Nanobody substitutions against a Bacillales nucleotidyltransferase

The target is a nucleotidyltransferase from Bacillales, possibly a single domain of a larger protein. The site combines a helical face with neighbouring strands and loops, and the binder is a 126-residue nanobody. All structures and binding effects described here are computed; none are measured.

Target sequence: MLLDEIEKDKDNILDIFDRYGASNVRIMGSVSKREETELSDIDFVVTLYKLPDGKSDLVRYMGLLKDLESYFKRNIDLADEEQICTMYRKALSEAYHLER

Starting nanobody: QVQLVESGGGLVQAGGSLRLSCAVSGRTSSIIGPGWFRQAPGKEREFVATIFGKFGGTLYADSVKGRFTISRDTAKNMVFLQMNSLKIEDTALYYCAVVTREIDDDDDDYDFKYYWGQGTQVTVSS

Structure prediction before any mutation:
Amino acid sequence: MLLDEIEKDKDNILDIFDRYGASNVRIMGSVSKREETELSDIDFVVTLYKLPDGKSDLVRYMGLLKDLESYFKRNIDLADEEQICTMYRKALSEAYHLER
Amino acid sequence: QVQLVESGGGLVQAGGSLRLSCAVSGRTSSIIGPGWFRQAPGKEREFVATIFGKFGGTLYADSVKGRFTISRDTAKNMVFLQMNSLKIEDTALYYCAVVTREIDDDDDDYDFKYYWGQGTQVTVSS
Repeated sequence: MLLDEIEKDKDNILDIFDRYGASNVRIMGSVSKREETELSDIDFVVTLYKLPDGKSDLVRYMGLLKDLESYFKRNIDLADEEQICTMYRKALSEAYHLER
Repeated sequence: QVQLVESGGGLVQAGGSLRLSCAVSGRTSSIIGPGWFRQAPGKEREFVATIFGKFGGTLYADSVKGRFTISRDTAKNMVFLQMNSLKIEDTALYYCAVVTREIDDDDDDYDFKYYWGQGTQVTVSS
């Protein structure tokens, strides 16, 4: 299952997030439940460190998203935990934590 | 191909509120990150807000955080911007935008392509 492959390569994957100032990496959705198909998105939630002008935050977000999609060859859903919709807070508390 | 139509702009007194709407049509299954940008006269277009992914992750420019709220209705392909506590400096042409994943014909990687609406004017008076 994809979680096992992610854990095997987690240092390289976490390095991608580190380059963009994203930490506290969690996986949600079908991958976290081991219910994914070959077409499933990978759902990440992170803590994204903030820059003062906001413009740089969007550029970092899109750059991280592009690098993750290039790495995984899959669509990535990427969310900053500070801004996640309140209806998903319980699911976030049950997320799979990806740690070194 | 994606089309965007903004509405809800207008003239409002400082401290007031407006709600912008954006109808998104066309090939919507590949859309990521609908958002709002604005451009005041003589200034560069600047980011306002975006909402990403199925979990509704949001990003806001610091200048609007706490005053503006982005939301969406995915069943209707609509994106909204609730603007409260409006200031004179919020006066601008507001654009809805979306990002799509586009496969380059010559390689396997995605490019992100932006589609823009025509804009809706927001004018805040004292």

Numbering runs sequentially along each chain, with no antibody scheme. In the starting model, the nanobody's CDR2 reaches from the target's helical L58, Y61 and M62 across to D43, Q83 and Y88. CDR3 lies over the target's M62, L65, K66, E69 and the K73 to N75 loop, while framework F37 and F47 rest against target L58. Every substitution is in the nanobody, and each candidate is compared with the template, meaning the best design so far.

Following R101K in CDR3, the complex with the target is predicted to be less stable. The arginine lies against the target's E69 and N75, forming a salt bridge with E69 and hydrogen bonds to N75 and the I76 backbone. The lysine variant cannot be placed reliably. Lysine keeps the charge, so the likely loss is arginine's flat guanidinium group, which can serve several partners at once.

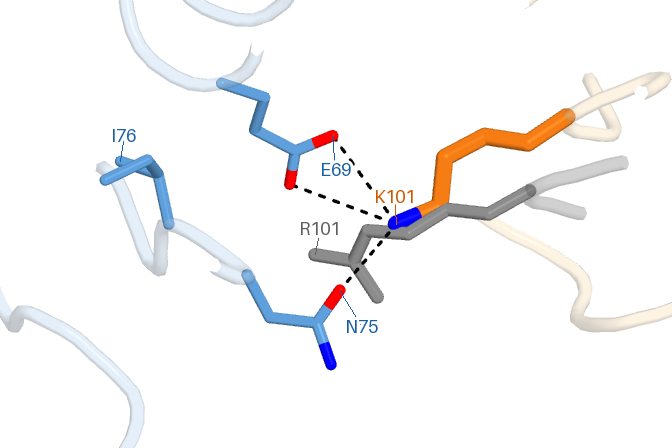
R101K beside target E69, N75 and I76, with the old side chain gray, the new one orange and target residues blue. Here and below, any dashes link polar atoms that lie close in one sampled model; some don't hold up in repeat predictions, and the text doesn't count them.

With R101Y and F112A together in CDR3, the modelled association seems to deteriorate sharply. Tyrosine cannot supply the salt bridge to target E69, and alanine removes the ring that covers target M62, L65 and K66. No dependable pose emerges. Both losses are plausible causes, and this pair cannot separate them.

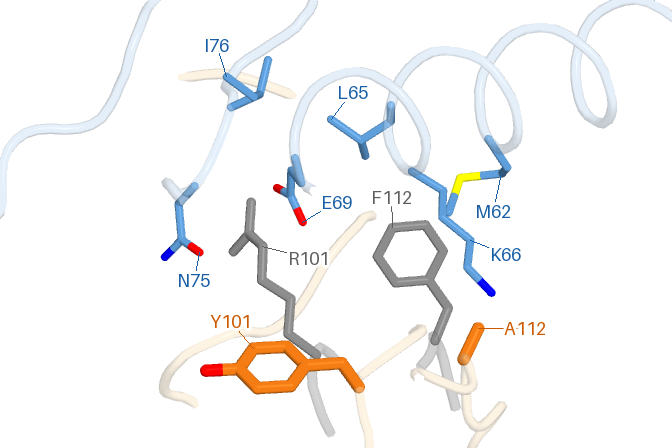
R101Y and F112A laid onto the earlier design's pose, with target M62, L65, K66, E69, N75 and I76.

L59Q in CDR2, compared with the template, is predicted to reduce affinity for the target. The leucine rests against the target's Y61, whereas the glutamine variant has no trustworthy binding geometry. A polar amide is probably a poorer partner for that aromatic ring than a branched hydrocarbon.

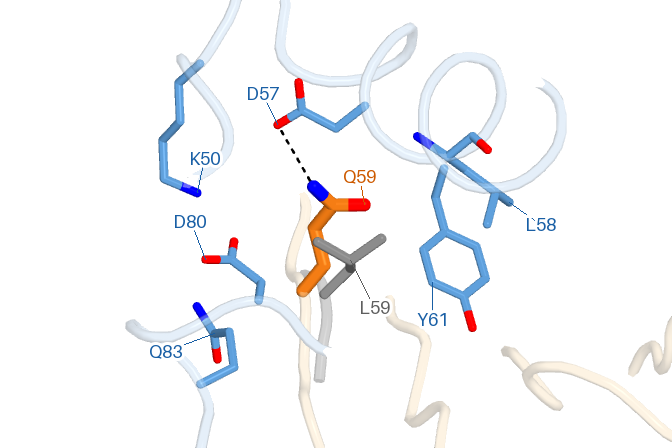
L59Q with target K50, D57, L58, Y61, D80 and Q83.

The D109W variant, in CDR3, brings neither gain nor loss in predicted binding. The aspartate's salt bridge with target K73 gives way to tryptophan contacts with target E69 and R74, and the nanobody's R101 loses its hydrogen bond to the I76 backbone. The new packing may simply offset the lost polar bonds. The template keeps D109.

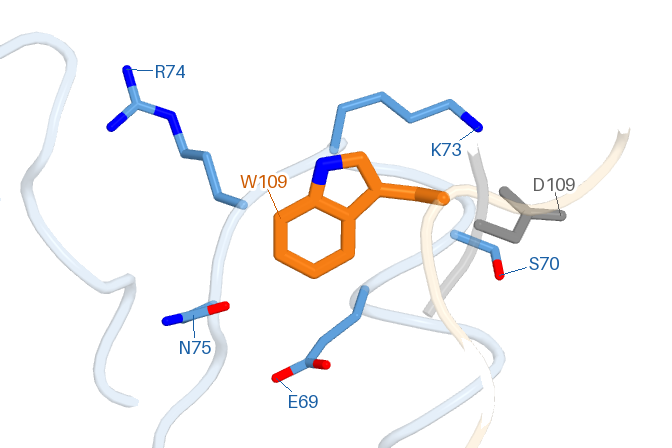
D109W with target E69, S70, K73, R74 and N75.

K54L in CDR2 amounts to a large downgrade in predicted binding. The lysine forms a salt bridge with target D43 and has a backbone hydrogen bond to target Y88. With leucine, the model settles on no clear arrangement. This template appears to rely on the charge pair, although leucine's shape could also be at fault.

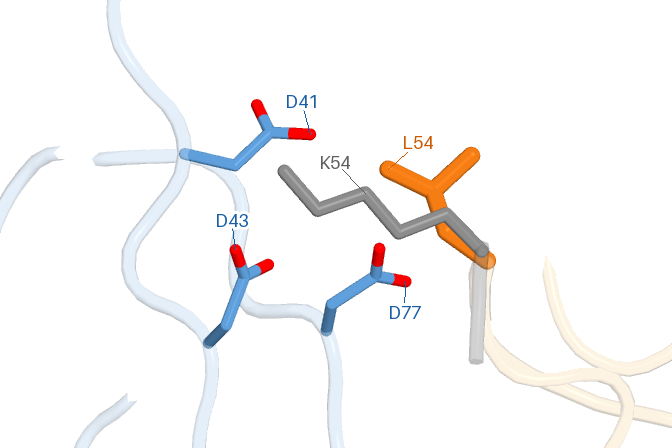
K54L with target D41, D43 and D77.

Following K54Y, the computed complex is less stable. Tyrosine can donate a hydrogen bond but cannot replace the positive charge facing target D43, and the binding geometry is again uncertain. The penalty is smaller than with leucine, suggesting that more than charge is involved. The lysine stays.

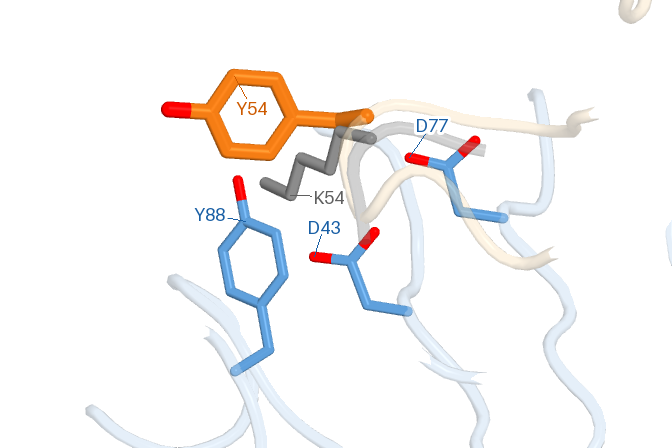
K54Y with target D43, D77 and Y88.

With F52S in CDR2, the predicted association seems to weaken. The phenylalanine sits on the hydrophobic patch formed by the target's L58, Y61 and M62. The serine variant yields no reliable complex, presumably because so small and polar a side chain leaves that patch uncovered.

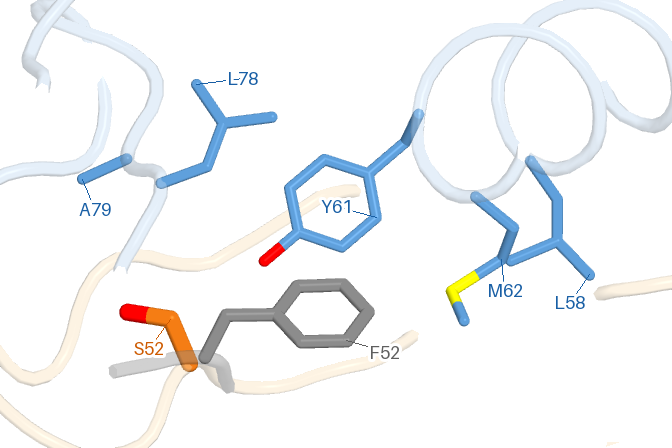
F52S with target L58, Y61, M62, L78 and A79.

Y110R in CDR3 is predicted to enhance affinity relative to the template. The tyrosine only grazes the target's K66, E69 and N75. Arginine lies along target E69, K73 and R74, forms a salt bridge with E69, and hydrogen bonds to N75 and the K73 backbone, with a further backbone hydrogen bond to S70. Its reach and multiple donors appear to suit this loop, outweighing the loss of the bond between nanobody K54 and target Y88. Y110R enters the template.

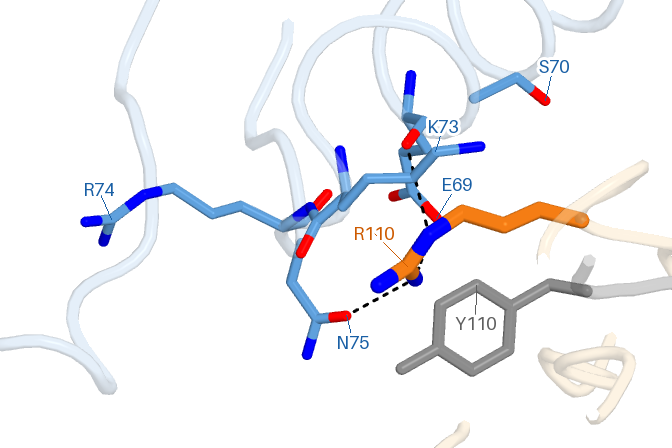
Y110R with target E69, S70, K73, R74 and N75.

The G57L variant, in CDR2, is a keeper, predicted to bind the target far better. Glycine makes only a glancing contact with target Q83, while leucine fits against target Y61, L78, A79 and D80. It probably fills a largely nonpolar space between helix and strand. Elsewhere, nanobody K54 gains contact with target D77 and nanobody D108 gains a backbone hydrogen bond to target K73. Nanobody F55 loses its backbone bond with target C85, and V99 draws away from target M62. G57L is carried forward.

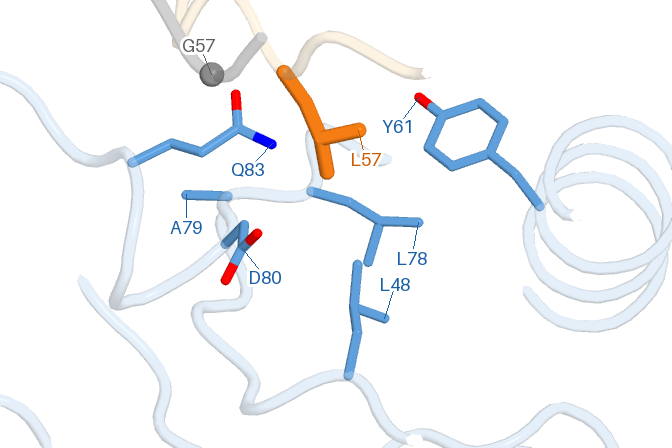
G57L with target L48, Y61, L78, A79, D80 and Q83.

D109E is best read as neutral for predicted binding. In this template the aspartate hardly reaches target K73, and the longer glutamate does no better. The hydrogen bonds from nanobody R101 to target I76 and from nanobody D108 to target K73 disappear at no evident cost. The template is unchanged.

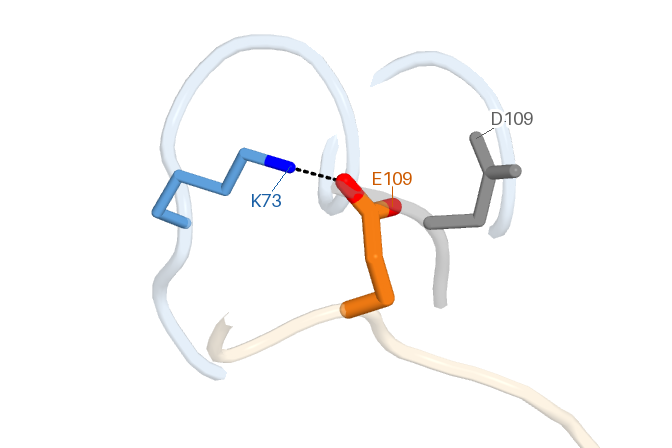
D109E with target K73.

Following V99I and D109E together in CDR3, the complex is predicted to be more stable. Isoleucine makes firm contact with target M62, which valine only brushes, while E109 remains marginal to target K73. Nanobody I32 also meets M62, and R110 adds a hydrogen bond to the target's R74 backbone as R101 loses its bond to I76. Since D109E alone is neutral on the same template, the gain probably comes from isoleucine's extra carbon closing the gap to the methionine. Both substitutions join the template.

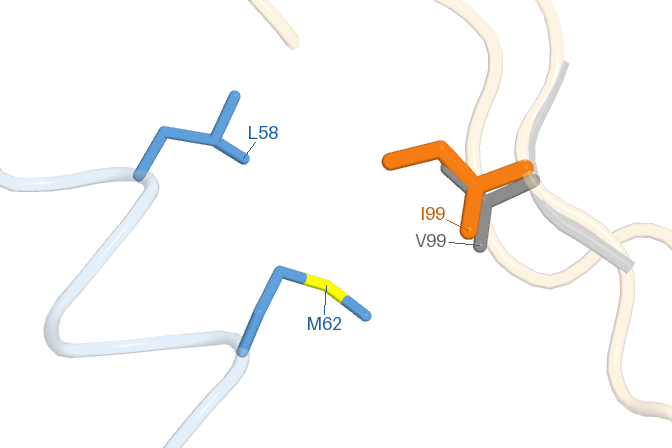
V99I with target L58 and M62.

With L59R in CDR2 and I103N in CDR3, the modelled association seems to deteriorate greatly. Arginine gains salt bridges with target D57 and D80 and a hydrogen bond to Q83, but gives up leucine's contact with Y61. At 103, a faint contact with target N75 vanishes. Hydrophobic contacts from nanobody F37 to target L58 and from nanobody L57 to target L78 are also lost, as is a salt bridge from nanobody D62 to target K50. The new polar bonds apparently fail to repay the disturbed packing, which agrees with L59Q, though neither substitution is isolated here.

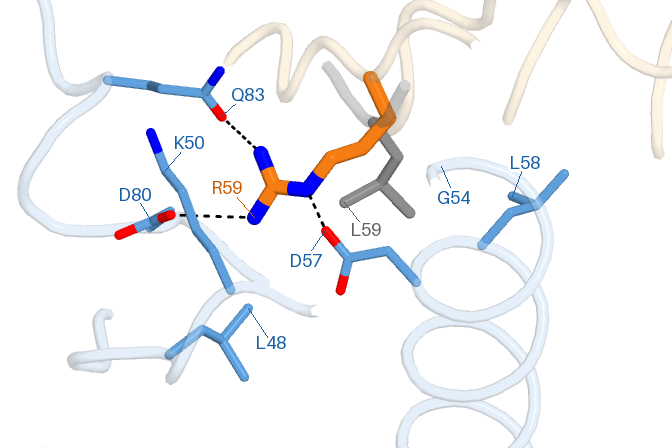
L59R with target L48, K50, G54, D57, L58, D80 and Q83.

P34S in CDR1, set against the template, is predicted to increase affinity. Neither proline nor serine holds a lasting contact with the target. Nanobody F112 gains contact with target E69, while I32 leaves target M62. These shifts do not clearly explain the gain, and an indirect effect of freeing the backbone is only a possibility. P34S is carried forward.

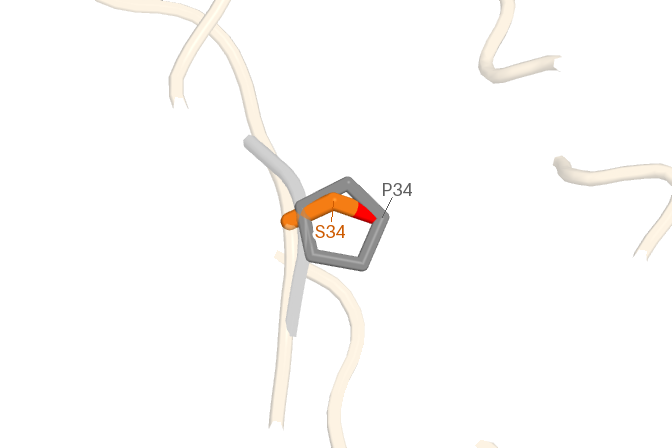
P34S, with no target residue close enough to be drawn.

The K54I variant shows no real gain or loss in computed binding. Isoleucine keeps the contact with target D77 but gives up the salt bridge with D43, while nanobody E109 picks up one with target K73. Unlike leucine and tyrosine earlier, this uncharged residue is tolerated. The stronger surrounding interface may have made the charge dispensable, or isoleucine may simply fit better. The template retains K54.

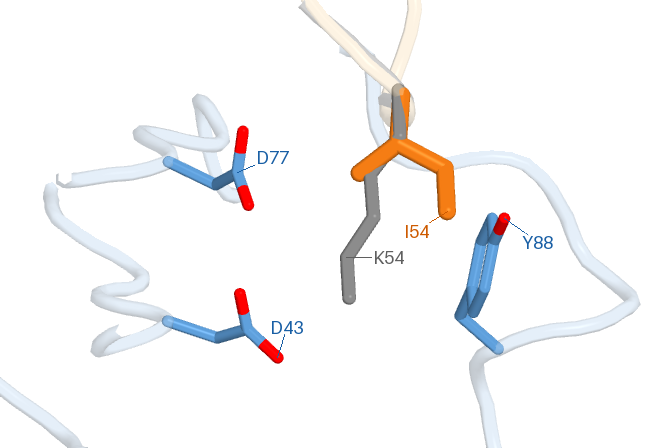
K54I with target D43, D77 and Y88.

D111E in CDR3 counts as a neutral substitution for predicted binding. Aspartate forms a salt bridge with target K66, whereas glutamate finds no steady partner. Nanobody E109 again pairs with target K73, so one charge pair may be standing in for another. D111 stays.

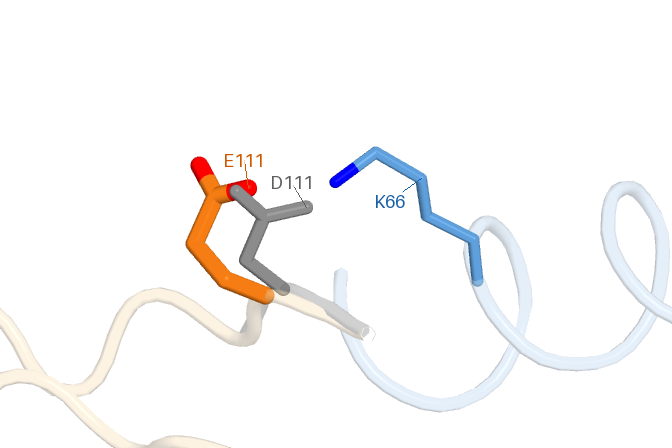
D111E with target K66.

Following F52D in CDR2 and I103A in CDR3, the predicted complex is much less stable. The ring covering target L58, Y61 and M62 becomes a small acid, and a slight contact with target N75 is put at risk. No convincing pose results. A charge on the hydrophobic patch is the likelier cause, given F52S, but I103A may contribute.

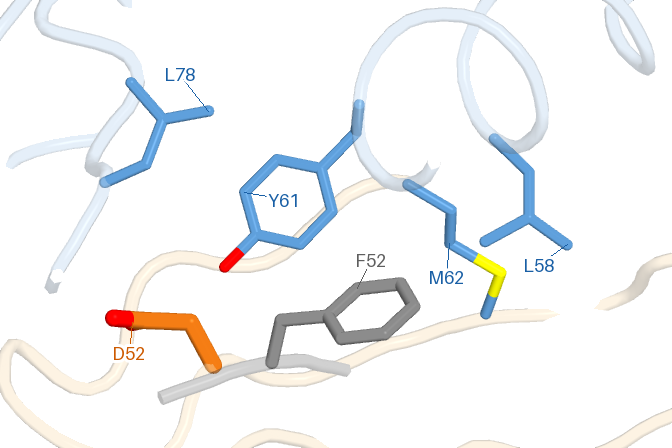
F52D with target L58, Y61, M62 and L78.

With F112Y in CDR3, the modelled association seems to hold. Tyrosine keeps contact with target M62 and K66 and hydrogen bonds to E69, but no longer covers L65. Nanobody R101 loses its hydrogen bond to target N75, and R110 loses its hold on target K73. The added hydroxyl appears to buy about as much as it disturbs, and F112 remains.

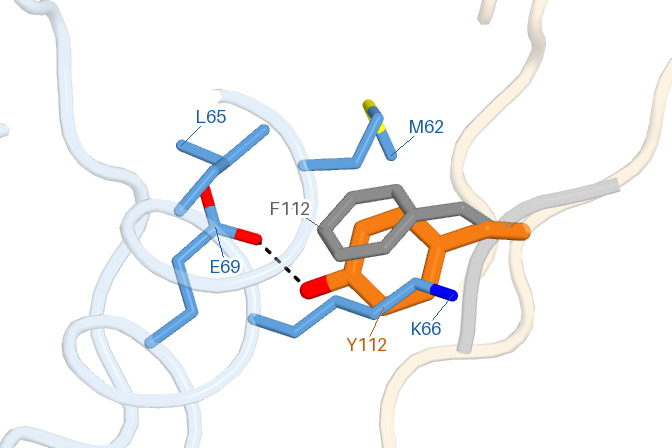
F112Y with target M62, L65, K66 and E69.

The best design overall carries P34S, G57L, V99I, D109E and Y110R. It is predicted to bind far better than the starting nanobody, with a confidently modelled interface.

Final nanobody: QVQLVESGGGLVQAGGSLRLSCAVSGRTSSIIGSGWFRQAPGKEREFVATIFGKFGLTLYADSVKGRFTISRDTAKNMVFLQMNSLKIEDTALYYCAVITREIDDDDDERDFKYYWGQGTQVTVSS

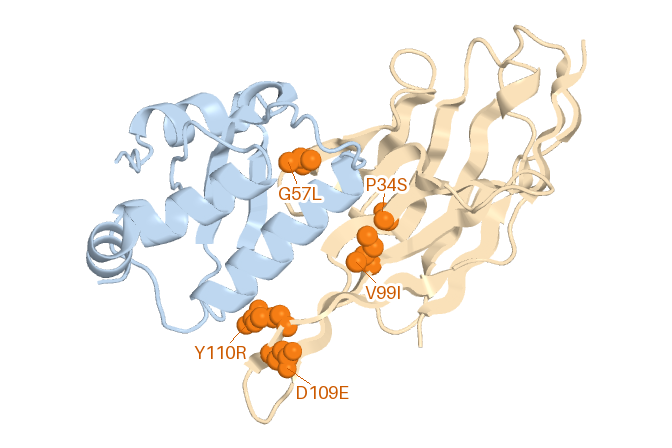
The final complex, with the target pale blue, the nanobody pale orange and side chains that differ from the start as orange spheres.

The predictions favor, above all, close nonpolar coverage of the target's L58, Y61 and M62 and the adjoining L78 and A79. On the nanobody, that means an aromatic ring at 52, leucine at 57 and 59, and isoleucine at 99, with leucine at 57 giving the largest gain. Position 112 accepts phenylalanine or tyrosine over target M62 and K66. Framework F37 and F47 on target L58, F55 near target M28 and Y88, and T58 at target Q83 complete the modelled surface, though none is varied here.

Around target E69 and the K73 to N75 loop, the predictions favor arginine at nanobody positions 101 and 110, where it combines a salt bridge with hydrogen bonding. Lysine at 54 is the safer choice opposite target D43, although isoleucine is tolerated in the later template. Serine is preferred to proline at 34 for reasons that remain unclear, while 109 and 111 show little preference among the residues tried.

The predictions argue against small or polar residues at 52, polar replacements at 59, and treating lysine as equivalent to arginine at 101. They also caution against adding salt bridges at the expense of the hydrophobic packing at the centre of the site.